# Side-chain requirements of a minibinder for an Fe/B12 periplasmic-binding domain

A loop tyrosine marks one edge of the site on the target, a bacterial Fe/B12 periplasmic-binding domain-containing protein. Beside it lie an aliphatic patch and proline-rich loops. All structures and outcomes described here come from model prediction rather than experiment.

Target sequence: MSLSIYFLLPNRSYAGDGTRSTLGLSVENHFAFAVYMYGEYPPFNEYNVGNIEWVRDMEGDVFNLGGDPPDVEDLQLTPITIEELGERMRDADVIIPYGLPKPSSPPPDTCG

Starting binder, 64 residues: SPKWAFGSDEYTKERLEDMIEEYEEELKELKKKDGDPNSPRIQRIERIIKSLKILLERVEERMQ

Predicted structure:
């Protein structure tokens, strides 16, 4: 049974890993979507652009919420508004806010 | 259902709340340090927070 799954990617530090995780669910026969927010993009290298293409080829999509993406060869992002995303989330099976808030960090081991 | 069930709306709500809180804390520190309300970094974080709050509302609605 295929699920519709949305990865929310507000933090560029996790955006590449989040894109790869989105593709992982597409490969598992789900309708998987990623959402970059307000210019928080992964590096648009060959690996990440390729992952985006695969998600789109496998009937998912990769959305751009509010950002202005660079002009990169083969990069395709589908623009989306917050209102449109909210409507999609009404029917989504799974919603994943990706990139954990940092757990409380202990001091580094080398600091006393 | 357990609070830690991956993919549940309860889990998603908690994660959105945690993200919002962390971004709000960062915003507070940036405003203290810089003080420029037109800073691109401050404006980006404000837009992210606003959007995450809207999405949190949508998750809360479907949990009913």
């Amino acid at each position: 049974m295929s699920l519709s799954i949305y990865f929310l990617l507000p933090n560029r530090s996790y955006a590449g890993d989040g894109t790869r995780s989105t593709l992982g669910l597409s490969v598992e026969n789900h309708f998987a979507f990623a959402v970059y927010m307000y210019g928080e993009y992964p590096p648009f290298n060959e690996y990440n652009v390729g992952n985006i293409e695969w998600v789109r080829d496998m009937e998912g999509d990769v959305f751009n919420l509010g950002g202005d993406p660079p002009d990169v060869e083969d990069l395709q992002l589908t623009p989306i508004t917050i209102e449109e995303l909210g409507e999609r989330m009404r029917d989504a099976d799974v919603i994943i806010p990706y990139g954990l808030p940092k757990p409380s960090s202990p001091p580094p081991d080398t600091c006393g | 259902s357990p609070k830690w069930a991956f993919g549940s709306d309860e889990y998603t709500k908690e994660r959105l709340e945690d993200m919002i809180e962390e971004y709000e804390e960062e915003l507070k520190e940036l405003k203290k340090k810089d003080g420029d309300p037109n800073s691109p970094r401050i404006q980006r974080i404000e837009r992210i927070i606003k959007s995450l709050k809207i999405l949190l509302e949508r998750v809360e609605e479907r949990m009913q």

The binder's first helix runs along target Ile95, Pro97 and Pro101. Its second passes from that tyrosine, target Tyr38, across Ile82, Leu85 and Met89 to the backbone around Ala92. Each mutant is built on the best design so far, the incumbent, and compared with it. Mutations always refer to the binder.

## 1. R15K+M19I+L52A+R62K

R15K+M19I+L52A+R62K is predicted to weaken binding greatly. Binder Lys15 lacks arginine's hydrogen bond to the target Pro97 backbone, Ile19 no longer reaches target Pro10 or Tyr98, and Ala52 leaves target Met37. Binder Lys62 bonds to the backbone of target Ala92 but releases Met89 and Asp93. The pose shifts, and the losses cannot be apportioned among the mutations.

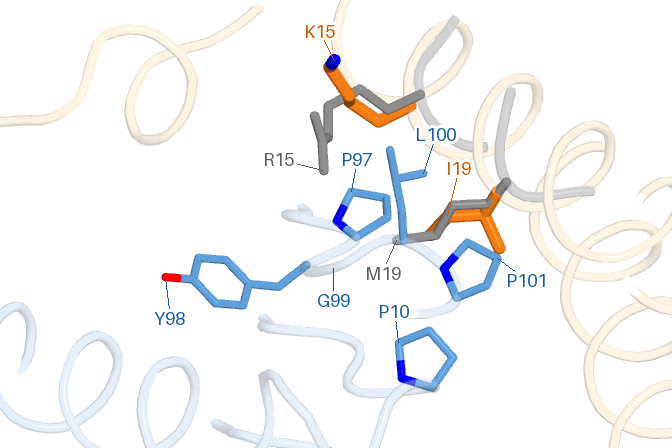
M19I and R15K near target Pro10, Pro97 and Tyr98, with old side chains gray, new ones orange and target residues blue. Only one of the repeated predictions is pictured each time, with dashes for its possible hydrogen bonds; only those that persist from model to model count as bonds in the text.

## 2. T12A+R47N

T12A+R47N is superior by the score and becomes the incumbent. Binder Ala12 gives up threonine's hydrogen bond to the target Ile95 backbone but still rests on Ile95 and Pro97, so a small nonpolar group appears sufficient. Binder Asn47 meets target Tyr38 as arginine did. A new salt bridge between binder Glu61 and target Arg90 may contribute, although neither mutation explains it directly.

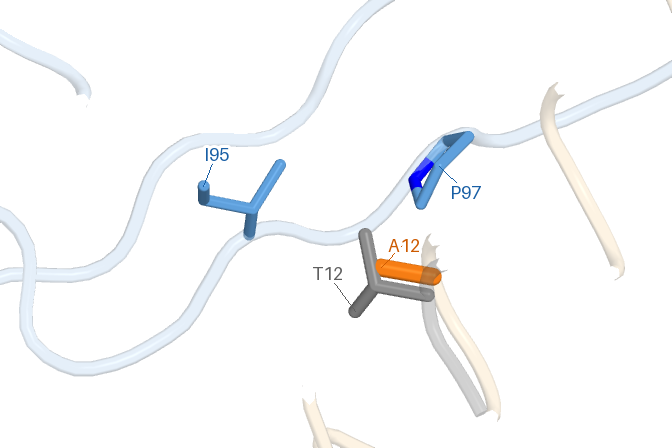
T12A beside target Ile95 and Pro97.

## 3. M19Y+E61Q

M19Y+E61Q leaves predicted binding essentially unchanged, and the incumbent stays. Binder Tyr19 gives up target Pro97 but extends to Asn11, Leu100 and Pro101, hydrogen-bonding to the backbone of Tyr98 and Leu100. Neutral binder Gln61 loses the salt bridge to target Arg90. Gain and loss may cancel, or both may be minor.

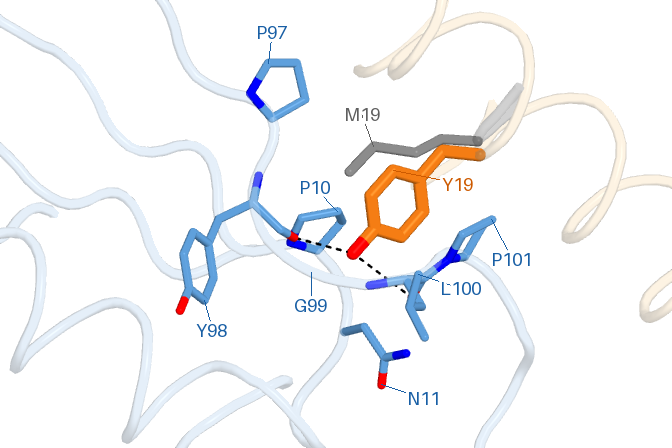
M19Y among target Pro10, Asn11, Tyr98 and Leu100.

## 4. F6M+L16V+Y23D+R58G

By the score, F6M+L16V+Y23D+R58G is far inferior. Binder Met6 loses target Ile96 and Pro108, Asp23 loses target Pro10, and Gly58 loses target Gly86, while binder Val16 retains target Pro97. Removing aromatic rings from both sites at once plausibly loosens the first helix, and the binder does move.

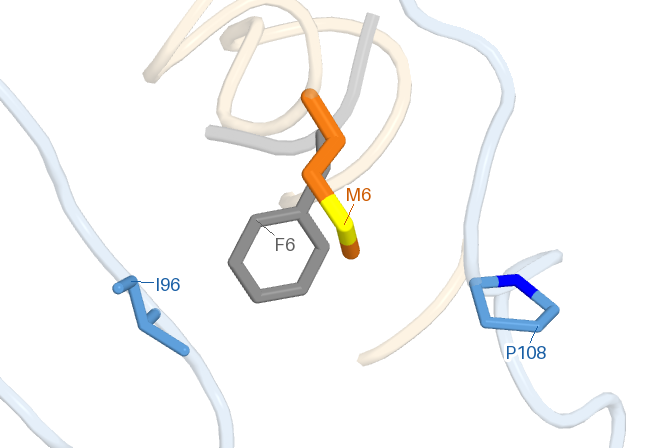
F6M near target Ile96 and Pro108.

## 5. K3N+L16F+S51D+R62K

A large weakening of binding is predicted for K3N+L16F+S51D+R62K. Binder position 3 stays off the interface, and Phe16 adds target Leu8 and Ile95. Binder Asp51 keeps serine's hydrogen bond to target Tyr38 but brings charge close to Ile82. Binder Lys62 again drops the bonds to target Met89 and Asp93, perhaps because an amine cannot span backbone carbonyls as a guanidinium can.

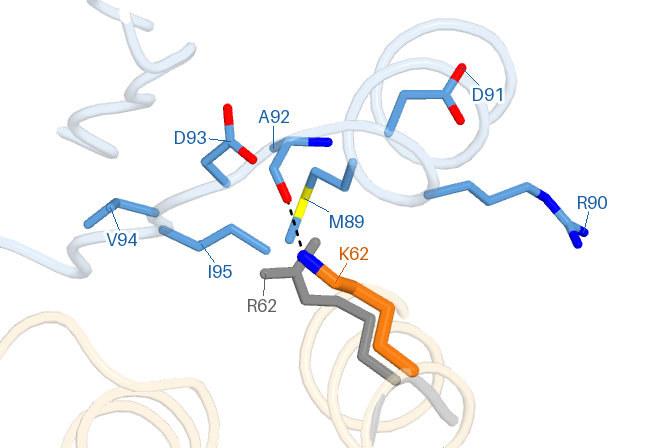
R62K beside target Met89, Ala92 and Asp93.

## 6. G7R+L16A+R44F+L55W

G7R+L16A+R44F+L55W is far inferior by the score and cannot be placed reliably on the target. In the incumbent, binder Gly7 grazes target Val94, Leu16 covers target Pro97, and Arg44 pairs with target Glu40, which phenylalanine cannot do. Binder Leu55 nests among target Leu8, Ile82, Leu85 and Met89, where tryptophan may be too large.

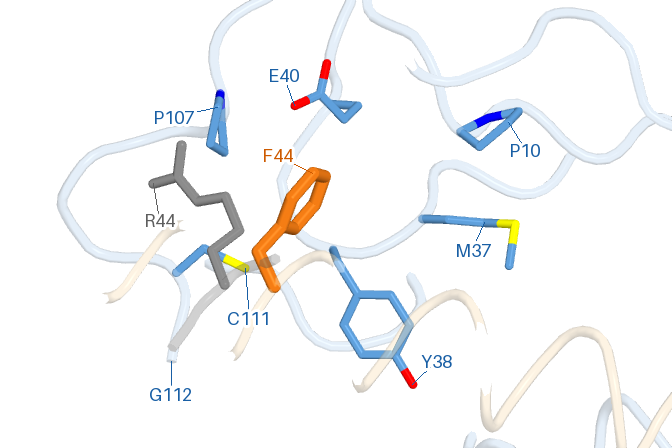
R44F near target Met37, Tyr38 and Glu40.

## 7. D18R+L55Y

With D18R+L55Y, predicted binding weakens sharply and the model settles on no dependable arrangement. Binder Asp18 forms a salt bridge with target Lys102 in the incumbent, so arginine could turn attraction into repulsion. Tyrosine at binder position 55 would force a ring and a hydroxyl into the aliphatic patch. Either could be responsible.

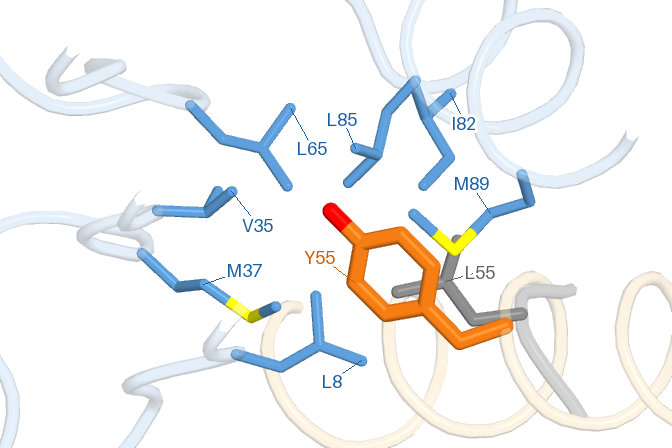
L55Y laid onto the earlier design's pose, among target Leu8, Ile82, Leu85 and Met89.

## 8. R44K+S51D

R44K+S51D proves far inferior by the score. Binder Lys44 only brushes target Tyr38, without arginine's backbone hydrogen bond or its salt bridge to target Glu40. Binder Asp51 still hydrogen-bonds to target Tyr38 but no longer lies against it, and the binder shifts. A carboxylate beside target Ile82 may be costly to strip of water.

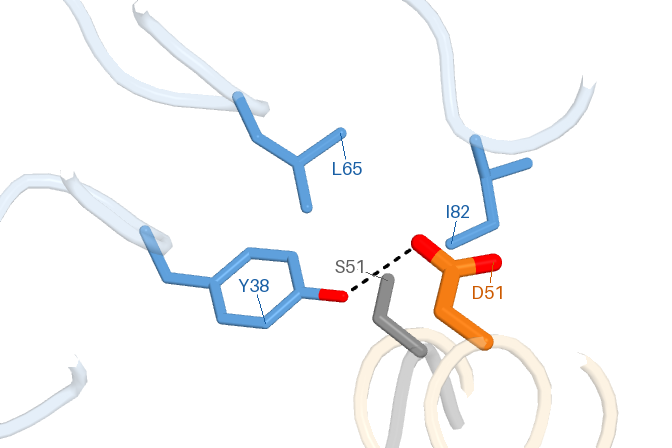
S51D with target Tyr38, Leu65 and Ile82.

## 9. E14Y+L16F

E14Y+L16F is level with the incumbent by the score and is not retained. Binder position 14 makes no lasting contact as either residue. Binder Phe16 extends from target Pro97 to Leu8 and Ile95, while Ala12 loses target Pro97 and Arg62 its bond to target Asp93. The ring evidently fits, making it an unlikely cause of the loss in mutant 5.

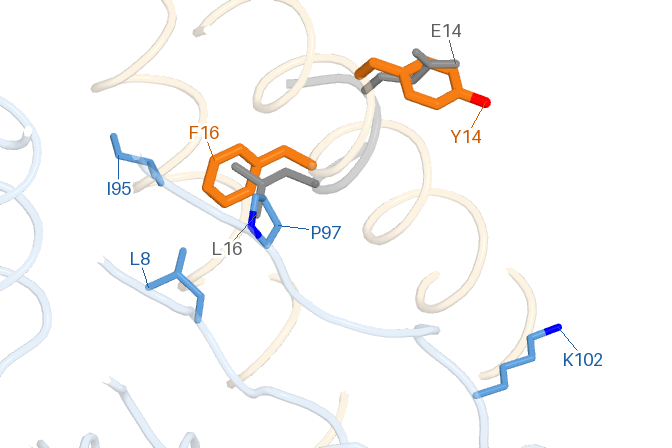
L16F and E14Y with target Leu8, Ile95, Pro97 and Lys102.

## 10. M19L+S51D

M19L+S51D is predicted to weaken binding severely. Binder Leu19 keeps target Pro10 but trades Pro97, Tyr98 and Gly99 for Leu100, and binder Arg15 loses its bond to the target Pro97 backbone. Binder Asp51 preserves serine's contacts, so any penalty from it is not apparent in them. Its recurrence in poor mutants nevertheless casts suspicion on the charge.

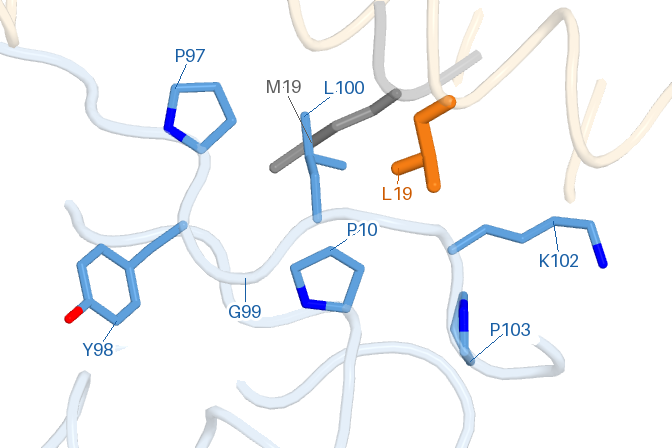
M19L near target Pro10, Pro97, Tyr98 and Leu100.

## 11. F6Y+I54V+V59L+R62W

The score places F6Y+I54V+V59L+R62W as far inferior. Binder Trp62 lies against target Met89 and Arg90 but makes none of arginine's backbone hydrogen bonds. Binder Tyr6 leaves target Ile96 and Pro108, Val54 keeps target Ile82, and Leu59 loses a marginal contact with target Ile95. The pose changes, suggesting that bulk at position 62 is a poor substitute for polar anchoring.

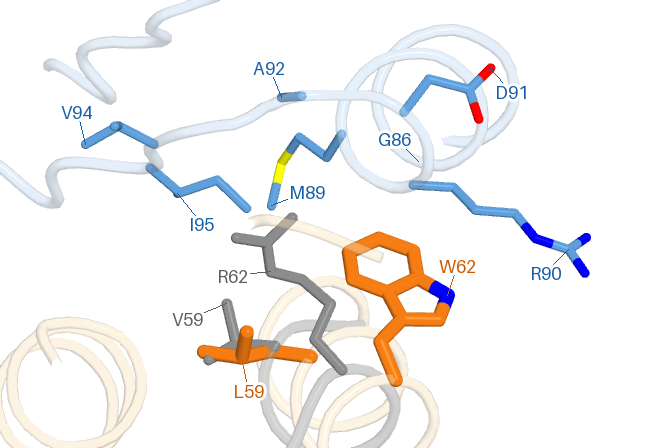
R62W and V59L near target Met89, Arg90, Ala92 and Ile95.

## 12. A12R+R15K+L55W+E61Q

For A12R+R15K+L55W+E61Q, binding is predicted to be much weaker, with no trustworthy placement. Arginine at binder position 12 could crowd target Ile95 and Pro97, and lysine at 15 puts the backbone bonds to target Pro97 and Gly99 at risk. Binder Gln61 cannot form the salt bridge to target Arg90, and Trp55 again may overfill the aliphatic patch.

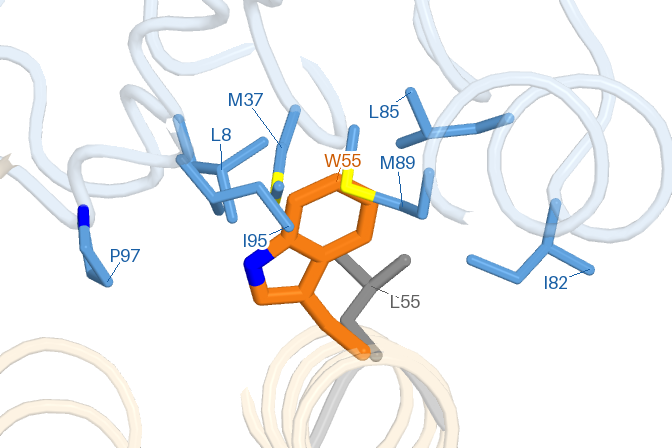
L55W laid onto the earlier design's pose, among target Leu8, Ile82, Leu85 and Met89.

## 13. I48Q+I54D+L55F+R58S

I48Q+I54D+L55F+R58S is also far inferior by the score, and its position on the target is uncertain. Polar residues replace binder Ile48, which covers target Tyr38, and Ile54, which covers target Ile82. Serine shortens the side chain facing target Gly86. Phenylalanine keeps binder position 55 hydrophobic, but its flat ring may suit the patch less well than leucine.

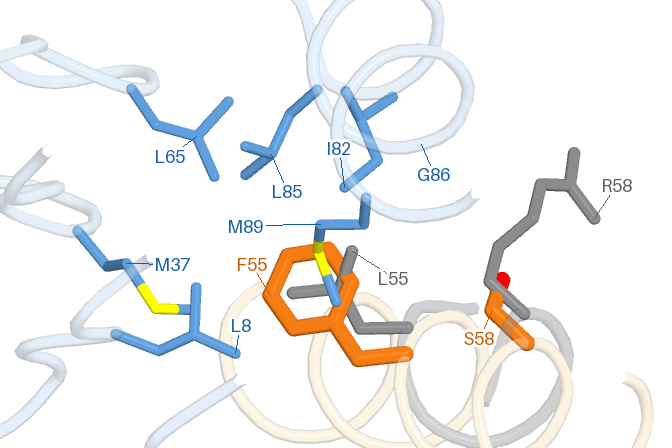
L55F and R58S near target Ile82, Leu85, Gly86 and Met89.

## 14. R15M+L16G+L55Q+E61K

R15M+L16G+L55Q+E61K greatly weakens predicted binding and yields no credible complex. Binder Met15 lacks arginine's hydrogen-bond donors, Gly16 removes a side chain from target Pro97, and Lys61 would confront target Arg90 with a like charge. Binder Gln55 is close to leucine in size but polar, so the patch may select for chemistry as well as shape.

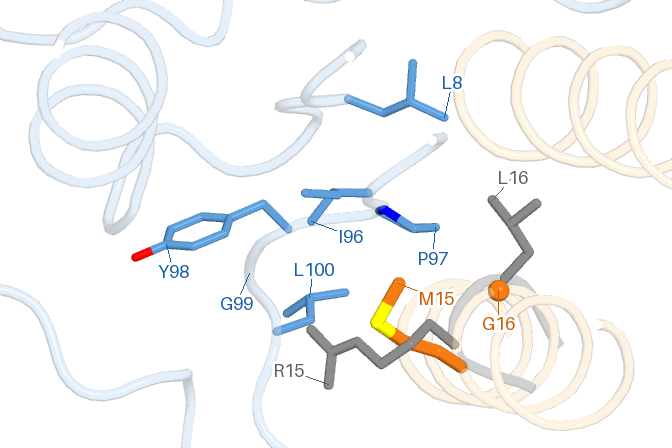
R15M and L16G laid onto the earlier design's pose, near target Pro97 and Gly99.

## 15. Y11W+S39N+N47S+R58V

Y11W+S39N+N47S+R58V is predicted to strengthen binding and becomes the incumbent. Binder Trp11 reaches target Ile96, where tyrosine made no lasting contact. Binder Val58 lies against target Met89 and Arg90 instead of Gly86, removing a positive charge that sat near Arg90. Binder Ser47 keeps target Tyr38, and position 39 remains outside the interface. Added nonpolar contact and relieved repulsion are plausible causes, though neither is isolated.

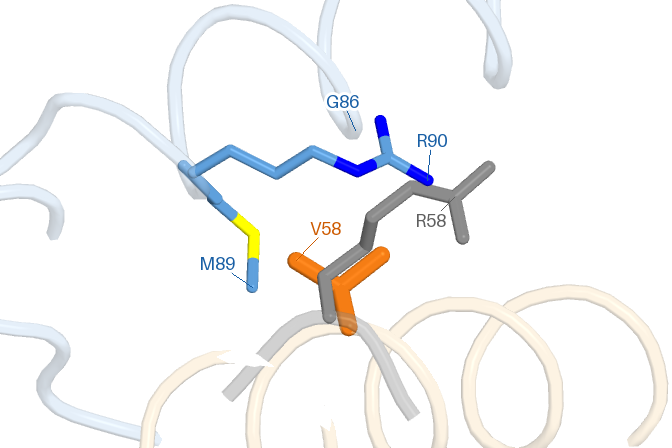
R58V beside target Gly86, Met89 and Arg90.

## 16. E22L+Y23M+I48L+R62I

Against the new incumbent, E22L+Y23M+I48L+R62I is far inferior by the score. Binder Leu22 retains target Pro101, and Leu48 adds target Met37 to its contact with Tyr38. However, binder Met23 loses target Pro10, and Ile62 cannot hydrogen-bond to the backbone of target Met89, Ala92 and Asp93. The binder moves, probably because both helices lose a hold.

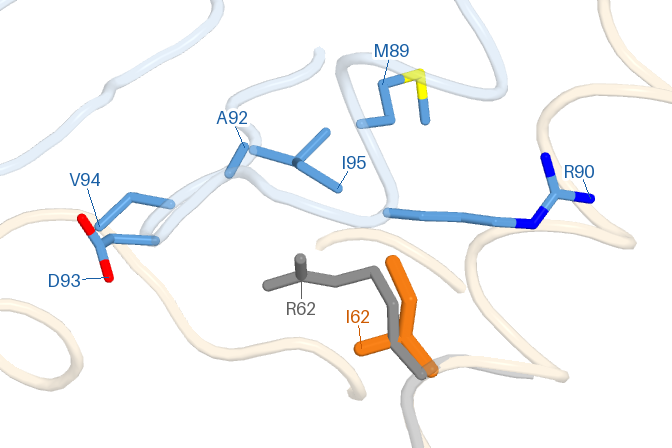
R62I near target Met89, Arg90, Ala92 and Asp93.

## 17. L16I+D18E+L55I+E61P

L16I+D18E+L55I+E61P is predicted to weaken binding, though less drastically. Binder Ile16 keeps target Pro97, and Glu18 reaches target Pro101. Binder Ile55 holds target Leu8, Ile82 and Met89 but misses Leu85, while Pro61 forfeits the salt bridge to target Arg90 and may distort the helix. Isoleucine's resemblance to leucine may explain why a definite pose survives.

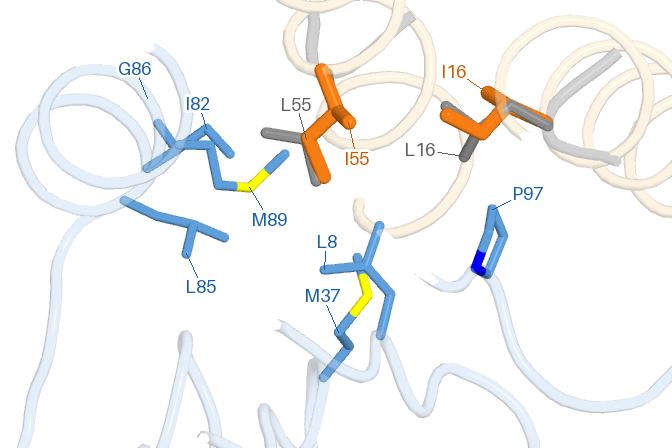
L55I and L16I with target Leu8, Ile82, Leu85, Met89 and Pro97.

## 18. S1N+S51Y+L55P+R62E

S1N+S51Y+L55P+R62E comes out far inferior by the score, without a reliable binding mode. Binder position 1 has no stable contact to lose. Binder Tyr51 may crowd target Tyr38, Pro55 probably disrupts the helix over the aliphatic patch, and Glu62 offers a negative charge to target carbonyls that need donors.

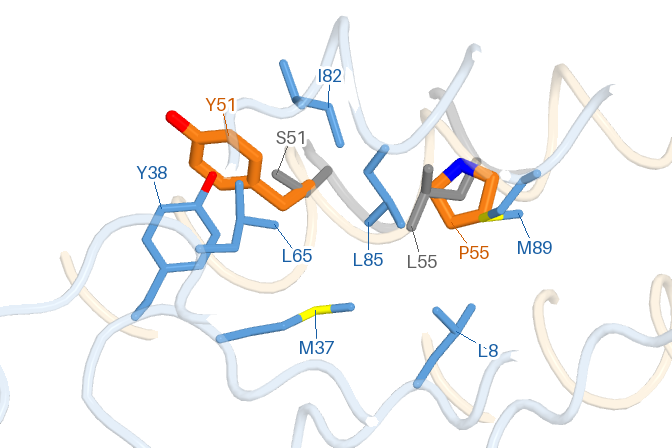
L55P and S51Y laid onto the earlier design's pose, near target Tyr38, Ile82 and Met89.

## 19. Y23F+R44K

Predicted binding is about the same with Y23F+R44K, so the incumbent stands. Binder Phe23 loses the hydrogen bond to target Pro10 but stays against it and adds target Asn11, suggesting that the ring matters more than the hydroxyl. Binder Lys44 gives up the bond to the target Tyr38 backbone yet keeps the Glu40 salt bridge. This tolerance points toward S51D as the main liability in mutant 8.

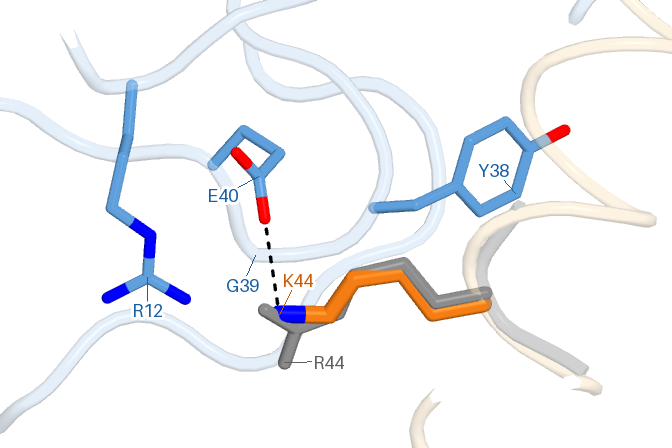
R44K among target Arg12, Tyr38 and Glu40.

## What the predictions favor

The best design is mutant 15, which carries Y11W+T12A+S39N+R47S+R58V relative to the start. It is superior to the start by the score, and its interface is modelled with confidence.

Final binder: SPKWAFGSDEWAKERLEDMIEEYEEELKELKKKDGDPNNPRIQRIESIIKSLKILLEVVEERMQ

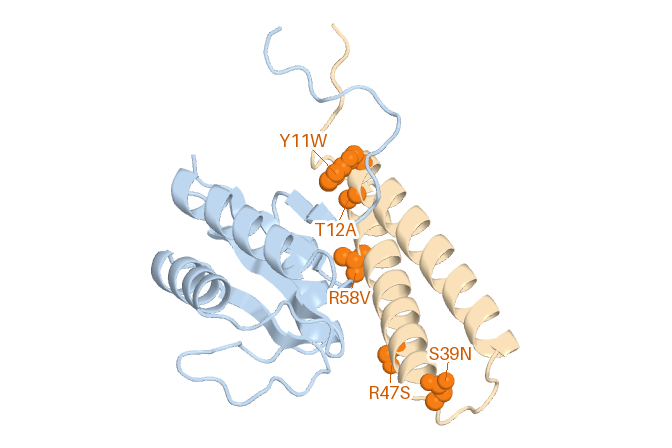
The final complex, with the target pale blue, the binder pale orange and side chains that differ from the start as orange spheres.

On the second helix, the predictions favor binder Leu55 against target Leu8, Ile82, Leu85 and Met89, flanked by aliphatic residues at 48, 52, 54 and 58. They favor binder Arg62 as a donor to the backbone of target Met89, Ala92 and Asp93. Near target Tyr38, they favor a small neutral serine at binder position 51 and either arginine or lysine at 44 to pair with target Glu40.

Toward the binder's N-terminus, they favor Phe6 and Trp11 on target Ile96, a small residue at 12, Arg15 on the target Pro97 backbone, and leucine or phenylalanine at 16. Methionine or tyrosine at binder position 19 and an aromatic ring at 23 cover target Pro10.

The changes to avoid are aromatic, polar or proline residues at binder position 55, aspartate at 51, and loss of Arg62, with positive charge beside target Arg90 a more tentative concern. Since every mutant combines mutations, these preferences are inferred from recurring patterns in the predictions.